The target, a DUF2283 domain-containing protein from unclassified Candidatus Bathyarchaeota: MAKAKVRMAINPFVAVERALAKAEGKIVAKRISFIDYDEEADVLYVKFKHSKVVDHESLDENGMILASLNEDGEVIGLIIMEASSLVK

The starting design, a 63-residue minibinder: DKKEIIKKIIKLIKRYKKKIKYAEKRAKNKKRSSFSYFDDYELPKELAKVMFKMIIKILEELN

Predicted structure:
Amino acid sequence: MAKAKVRMAINPFVAVERALAKAEGKIVAKRISFIDYDEEADVLYVKFKHSKVVDHESLDENGMILASLNEDGEVIGLIIMEASSLVK
Amino acid sequence: DKKEIIKKIIKLIKRYKKKIKYAEKRAKNKKRSSFSYFDDYELPKELAKVMFKMIIKILEELN
Repeated sequence: MAKAKVRMAINPFVAVERALAKAEGKIVAKRISFIDYDEEADVLYVKFKHSKVVDHESLDENGMILASLNEDGEVIGLIIMEASSLVK
Repeated sequence: DKKEIIKKIIKLIKRYKKKIKYAEKRAKNKKRSSFSYFDDYELPKELAKVMFKMIIKILEELN
């Protein structure tokens, strides 16, 4: 079950905004269709499109912001690690 | 230099090992759902793949 259904420990839209800023334009801002924050792991899961994820790529030097890719190479989601550090 | 590259790889492995461990705990504590946007059972494998891609990139700096 998605922990985001009850309450958010962080502001997930701020975390996404700051993650995209750290990616320096590698990803154009997109409409979010799904967002889920795993508080125990401090990982924020974001989907832009309901498409099958077949690969991941790091958008930053440290591998903390991952793009989720479909078969066409389109970025359809993000996995943002240590998400609380982006909003503090 | 060769020592700095080794330090980068060790730091990356330590960081990702923690994230993989948490992802495994999450997968262990959840039942698979056909309505999930993410397959929690696949996340540890996906994180390991990303870690190896990044290690390869770091090693290519030696060439």

The site comprised target strands and adjoining loops, with an acidic stretch (Asp36, Asp38, Glu40), a largely nonpolar surface (Tyr45, Leu66, Ile79, Met81), and a segment from Asp55 to Met64 that offered backbone hydrogen bonds. From here on, residues belong to the binder unless assigned to the target.

In the binder's first helix, Arg15 and Tyr16 hydrogen-bonded to the backbone of target Asn62 and Gly63, while Arg26 paired with target Asp36 and Asp38. The connecting loop placed Phe38 against target Tyr45 and Ile79. The second helix laid Leu43, Leu47 and Val50 along the nonpolar surface, with Lys53 reaching target Asp55 and Glu57. All structures and binding effects described here were computed, not measured, and may be mistaken.

Each variant was compared with the template, the best design up to that point. The substitution Ala23 to Tyr improved the modelled interface. Alanine, in the first helix, had made no lasting contact, whereas tyrosine reached target Ala41 and hydrogen-bonded to target Asp38 and Tyr45. Spanning this gap probably outweighed the loss of the salt bridge from Arg26 to target Asp36. The variant became the template.

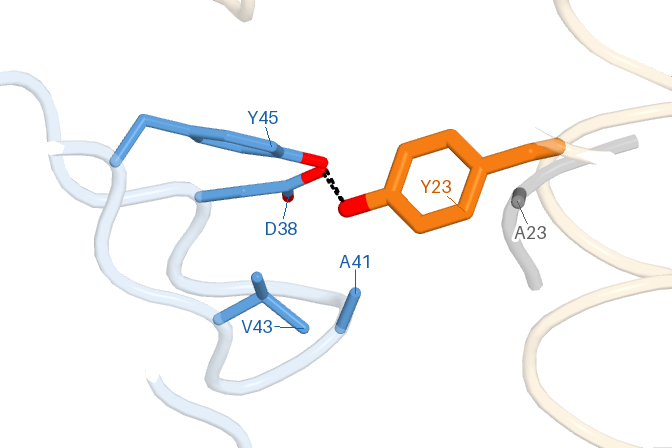
Ala23 to Tyr, with the old side chain gray, the new one orange, and target Asp38, Ala41, Val43 and Tyr45 blue. Here and below, any dashes link polar atoms that lie close in one sampled model; the text counts only contacts that most of the models share.

Leu43 to Lys, in the second helix, ranked far worse. Leucine had rested against target Tyr45, and with lysine the binder could not be placed reliably. The likely cost was that of bringing a charge into a nonpolar contact.

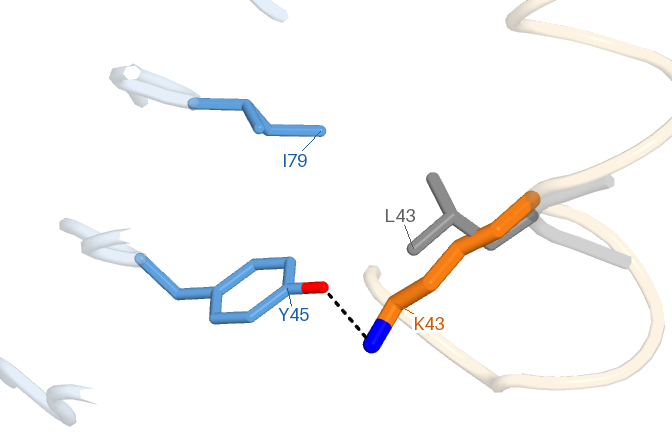
Leu43 to Lys, beside target Tyr45 and Ile79.

With Met54 to Leu, the ranking was essentially unchanged, and methionine stayed. It had extended from the second helix to target Ser58, Glu61, Asn62 and Gly63, of which the shorter leucine touched only Ser58. Its reach into that loop apparently added little.

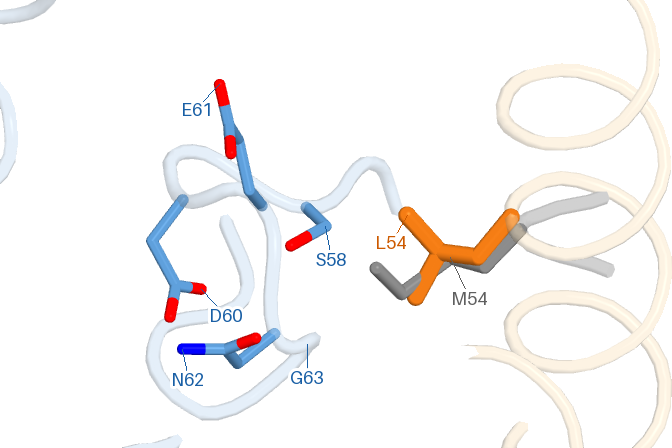
Met54 to Leu, with target Ser58 and Asp60 through Gly63.

A variant combining Tyr16 to Lys, Tyr37 to Val, Asp39 to Tyr and Val50 to Asn scored far below the template. No dependable binding arrangement emerged. Previously, Tyr16 had contacted target Gly63 and Met81, Tyr37 target Val53 and Ser68, and Val50 target His56 and Leu66, while Asp39 had no regular partner. Lost aromatic and nonpolar packing was a plausible cause, but no single substitution could be blamed.

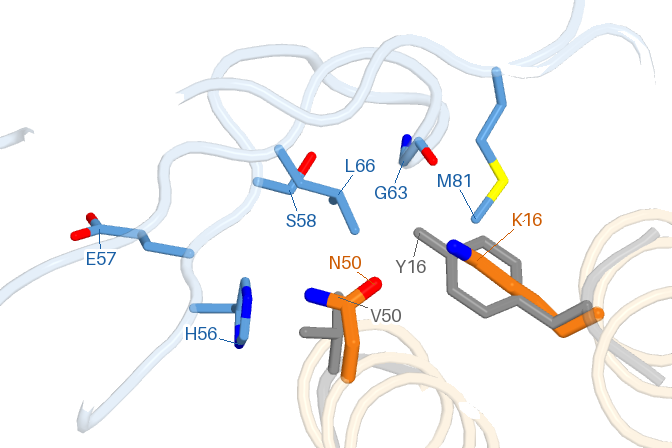
Tyr16 to Lys and Val50 to Asn, overlaid on the template's pose near target His56, Gly63, Leu66 and Met81.

The modelled interface deteriorated on changing Tyr23 to Asn. The hydrogen bonds to target Asp38 and Tyr45 disappeared, as did the contact with target Ala41. Asparagine can form hydrogen bonds too, but it seemed too short to reach these partners.

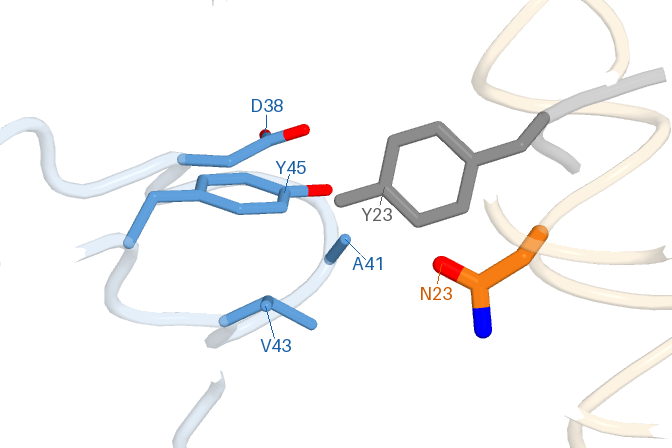
Tyr23 to Asn, with target Asp38, Ala41, Val43 and Tyr45.

Leu47 to Ile ranked worse. Both isomers touched target Met81, but Tyr16 lost its own contact with that residue, and other first-helix contacts rearranged. Isoleucine branches closer to the backbone, which may have disturbed how the helices sat together on the target.

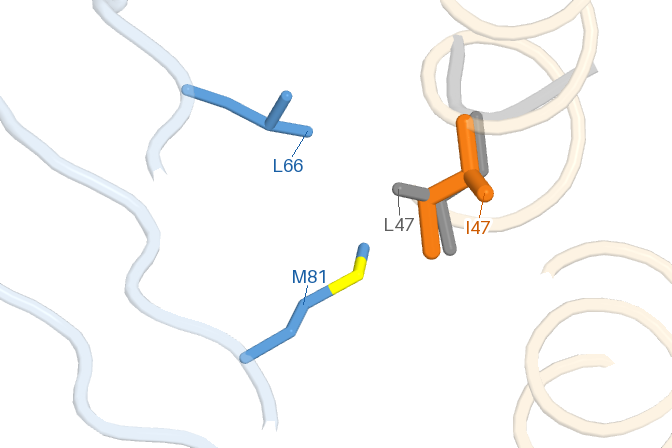
Leu47 to Ile, beside target Leu66 and Met81.

Made together, Tyr23 to Met, Arg26 to Lys, Phe38 to Leu and Lys53 to Gln scored below the template. Met23 lay against target Tyr45 without tyrosine's hydrogen bonds, Leu38 lost touch with the target, and Gln53 gave up both the salt bridge to target Asp55 and the bond to the backbone of target His56. Lys26 preserved the pairing with target Asp38. Any of the losses could have contributed.

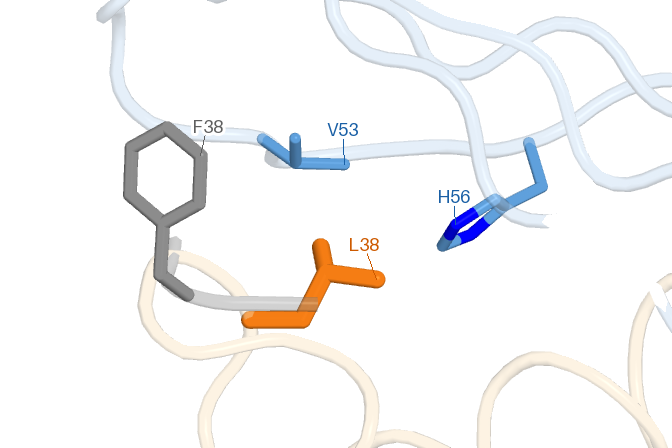
Phe38 to Leu, with the template overlaid on the variant's pose near target Val53 and His56.

Changing Asp39 to Trp made the modelled interface deteriorate sharply and left the binder's placement uncertain. This loop aspartate had no persistent target partner, so the contacts did not explain the result. A bulky indole may have altered the loop's shape.

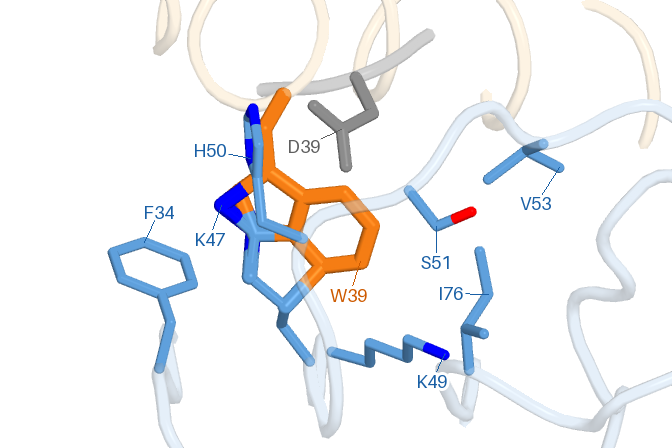
Asp39 to Trp, with target residues including Phe34, Lys47, Val53 and Ile76.

Tyr22 to Phe, in the first helix, ranked better and was carried forward. Removing the hydroxyl cost a hydrogen bond to target Asp38, and Tyr23 also lost its bond to that residue. The ring nevertheless stayed against target Glu40 and Ala41, and Arg26 gained a salt bridge to target Glu40. The ring's packing appeared to matter more than its hydroxyl, whose bond may not have repaid the cost of shedding water.

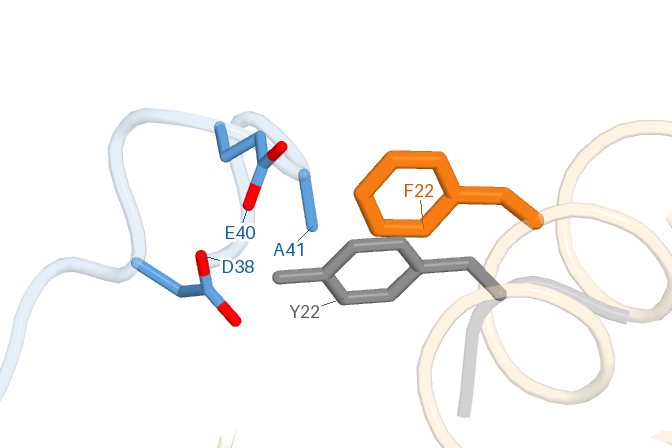
Tyr22 to Phe, with target Asp38, Glu40 and Ala41.

The combination of Phe35 to Ser, Ser36 to Ala, Phe38 to Tyr and Glu46 to Ile scored above the template and replaced it. In the loop, Ser35 met target Tyr45 where phenylalanine had found no stable contact, and Ala36 still only grazed target Asp36. Tyr38 lay against target Tyr45 and Ile79 while hydrogen-bonding to target His56 and Ser68. In the second helix, Ile46 kept glutamate's packing against target His56 without its hydrogen bond. The new Tyr38 hydroxyl offered one explanation, although no substitution was tested separately.

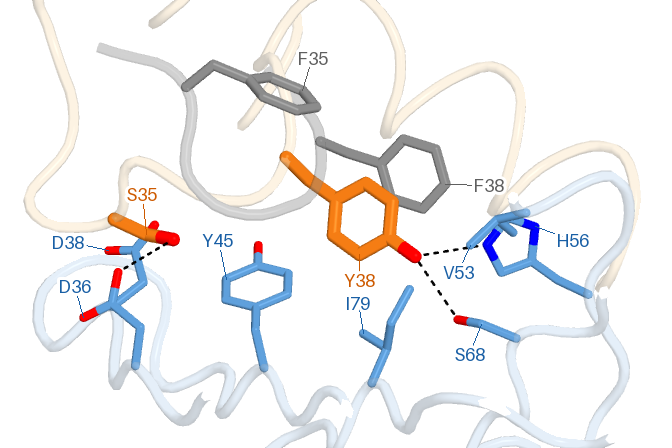
Phe38 to Tyr and Phe35 to Ser, with target residues including Tyr45, His56, Ser68 and Ile79.

Tyr16 to Leu, Lys19 to Arg, Ser35 to Leu and Leu47 to Val jointly ranked far worse. Leu16 lost the bond to the backbone of target Gly63, and neighboring Arg15 lost its bond to target Asn62. Leu35 left target Tyr45, and the smaller Val47 scarcely reached target Met81. A new salt bridge from Arg19 to target Glu82 apparently could not compensate for the looser fit.

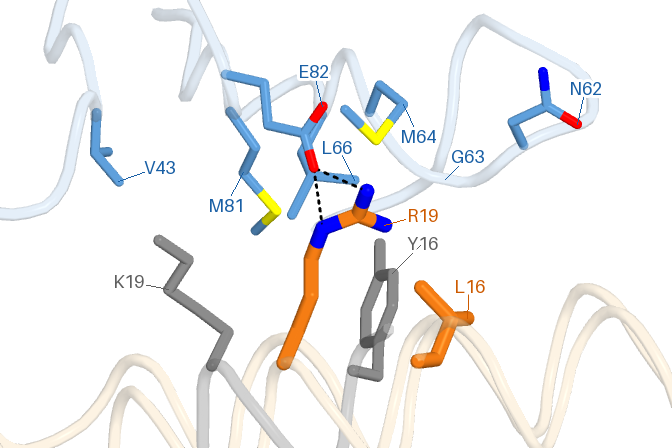
Lys19 to Arg and Tyr16 to Leu, with target residues including Asn62, Gly63, Met81 and Glu82.

When Lys11 to Ser, Ser34 to Gly, Tyr37 to Leu and Leu43 to Gln were combined, the modelled interface deteriorated greatly. The binder shifted on the target. Leu37 lacked tyrosine's contacts with target Tyr45 and Lys47, and positions 38 and 43 also parted from target Tyr45. Since Lys11 and Ser34 had made little or no contact, the lost packing was the more evident explanation, though glycine could also have loosened the loop.

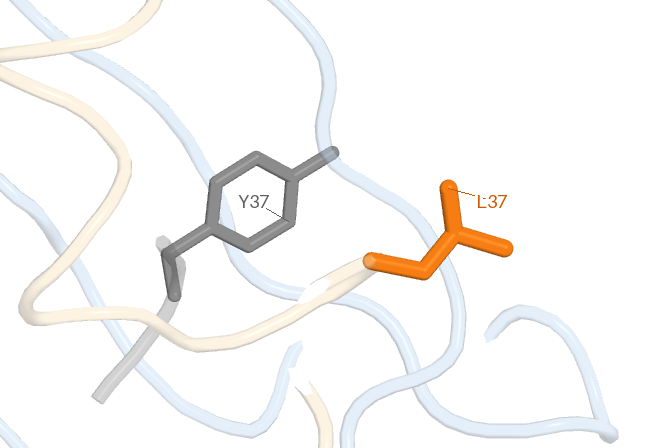
Tyr37 to Leu, with the template overlaid on the variant's pose and no target residue near enough to show.

Arg15 to Ile scored below the template. Isoleucine still touched target Met64, but its side chain could not donate arginine's hydrogen bond to the backbone of target Asn62. Nonpolar contact alone seemed a poorer match for this target loop.

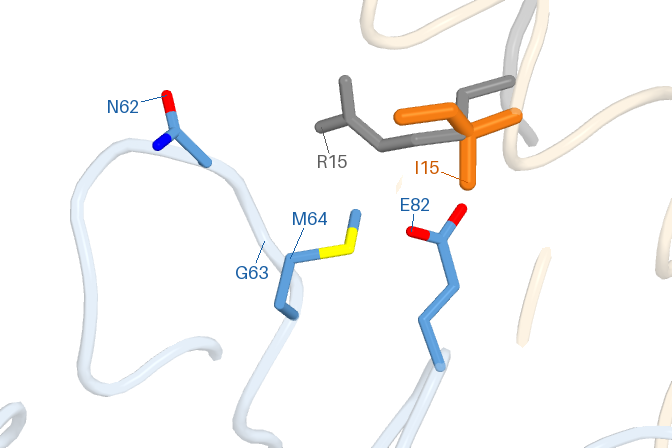
Arg15 to Ile, with target Asn62, Gly63, Met64 and Glu82.

The Phe22 to Leu variant ranked worse. Phenylalanine had covered target Glu40 and Ala41, whereas leucine held on to neither. This suggested that the position needed the reach and flat face of a ring as well as hydrophobicity.

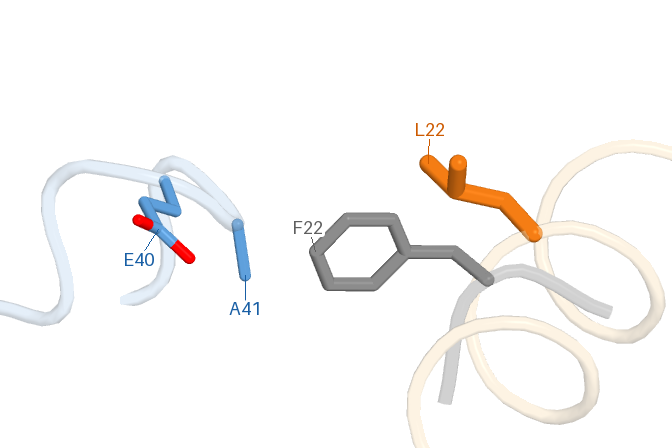
Phe22 to Leu, beside target Glu40 and Ala41.

Asp1 to Ser scored about level with the template and was not retained. Neither residue engaged the target from the binder's amino terminus. The bond between Tyr38 and target His56 was absent in this model, a hint that it was not decisive by itself.

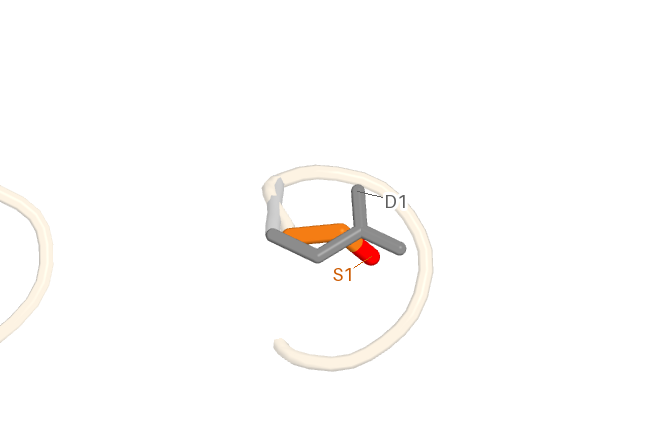
Asp1 to Ser, with no target residue near enough to show.

With Phe22 to Ile, the modelled interface deteriorated. Isoleucine retained the contact with target Ala41 but missed target Glu40, while Ala36 gained a contact with target Phe34. Again, a branched aliphatic side chain seemed unable to cover the same surface as the ring.

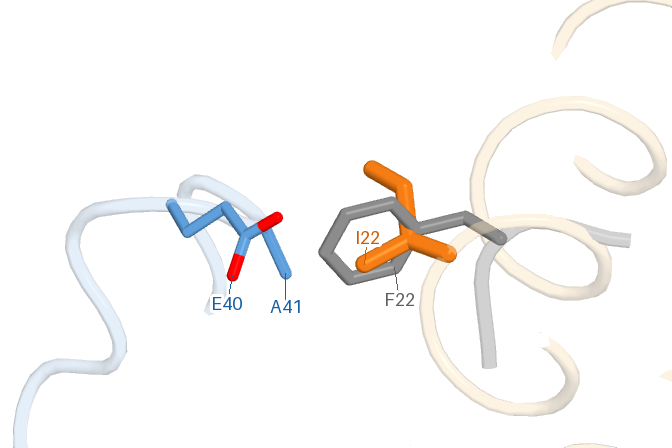
Phe22 to Ile, beside target Glu40 and Ala41.

A variant carrying Phe22 to Ile, Arg26 to Asn, Ala36 to Val and Leu47 to Ala scored far below the template. The binder moved, Ile22 disengaged, and Tyr23 lost its bond to target Tyr45. Asn26 offered a hydrogen bond to target Asp38 in place of salt bridges to target Asp38 and Glu40. Val36 only brushed target Phe34, and Ala47 hardly reached target Met81. Losses of charge pairing and packing probably added to the penalty already seen for Ile22.

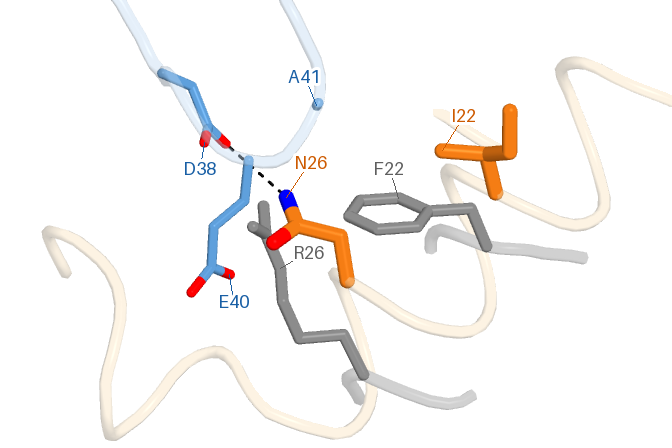
Arg26 to Asn and Phe22 to Ile, with target Asp38, Glu40 and Ala41.

The best design overall carried Tyr22 to Phe, Ala23 to Tyr, Phe35 to Ser, Ser36 to Ala, Phe38 to Tyr and Glu46 to Ile. It ranked far better than the starting design, and its interface was predicted with confidence.

Its sequence: DKKEIIKKIIKLIKRYKKKIKFYEKRAKNKKRSSSAYYDDYELPKILAKVMFKMIIKILEELN

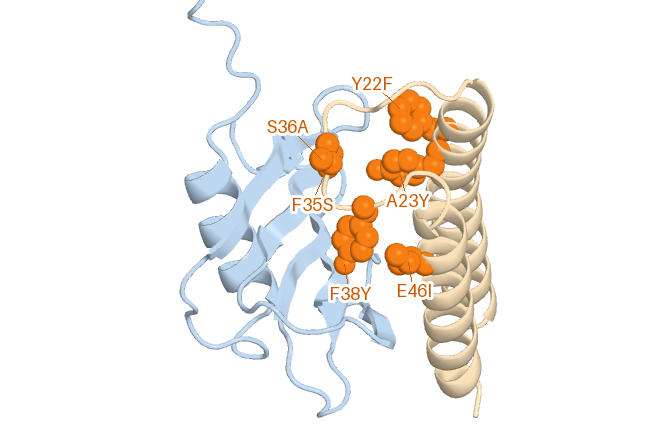
The final complex, with the target pale blue, the binder pale orange, and side chains that differ from the start as orange spheres.

At the target's acidic stretch, the predictions favored aromatic rings with positive charge nearby: Phe22 against target Glu40 and Ala41, Tyr23 long enough to hydrogen-bond to target Tyr45, and Arg26 paired with target Asp38 and Glu40. Along the nonpolar surface they favored leucine at positions 43 and 47, facing target Tyr45 and Met81. At position 15 they preferred a long hydrogen-bond donor that could reach the backbone of target Asn62.

Support for other contacts came only from combined substitutions and was less certain. These included Tyr16 at target Gly63, Tyr37 and Tyr38 around target Tyr45, nonpolar Ile46 and Val50 at target His56, and Lys53 at target Asp55. The changes to avoid, by these predictions, were an aliphatic side chain at position 22, a short one at 23, tryptophan at 39, a positive charge at 43, and branching near the backbone at 47.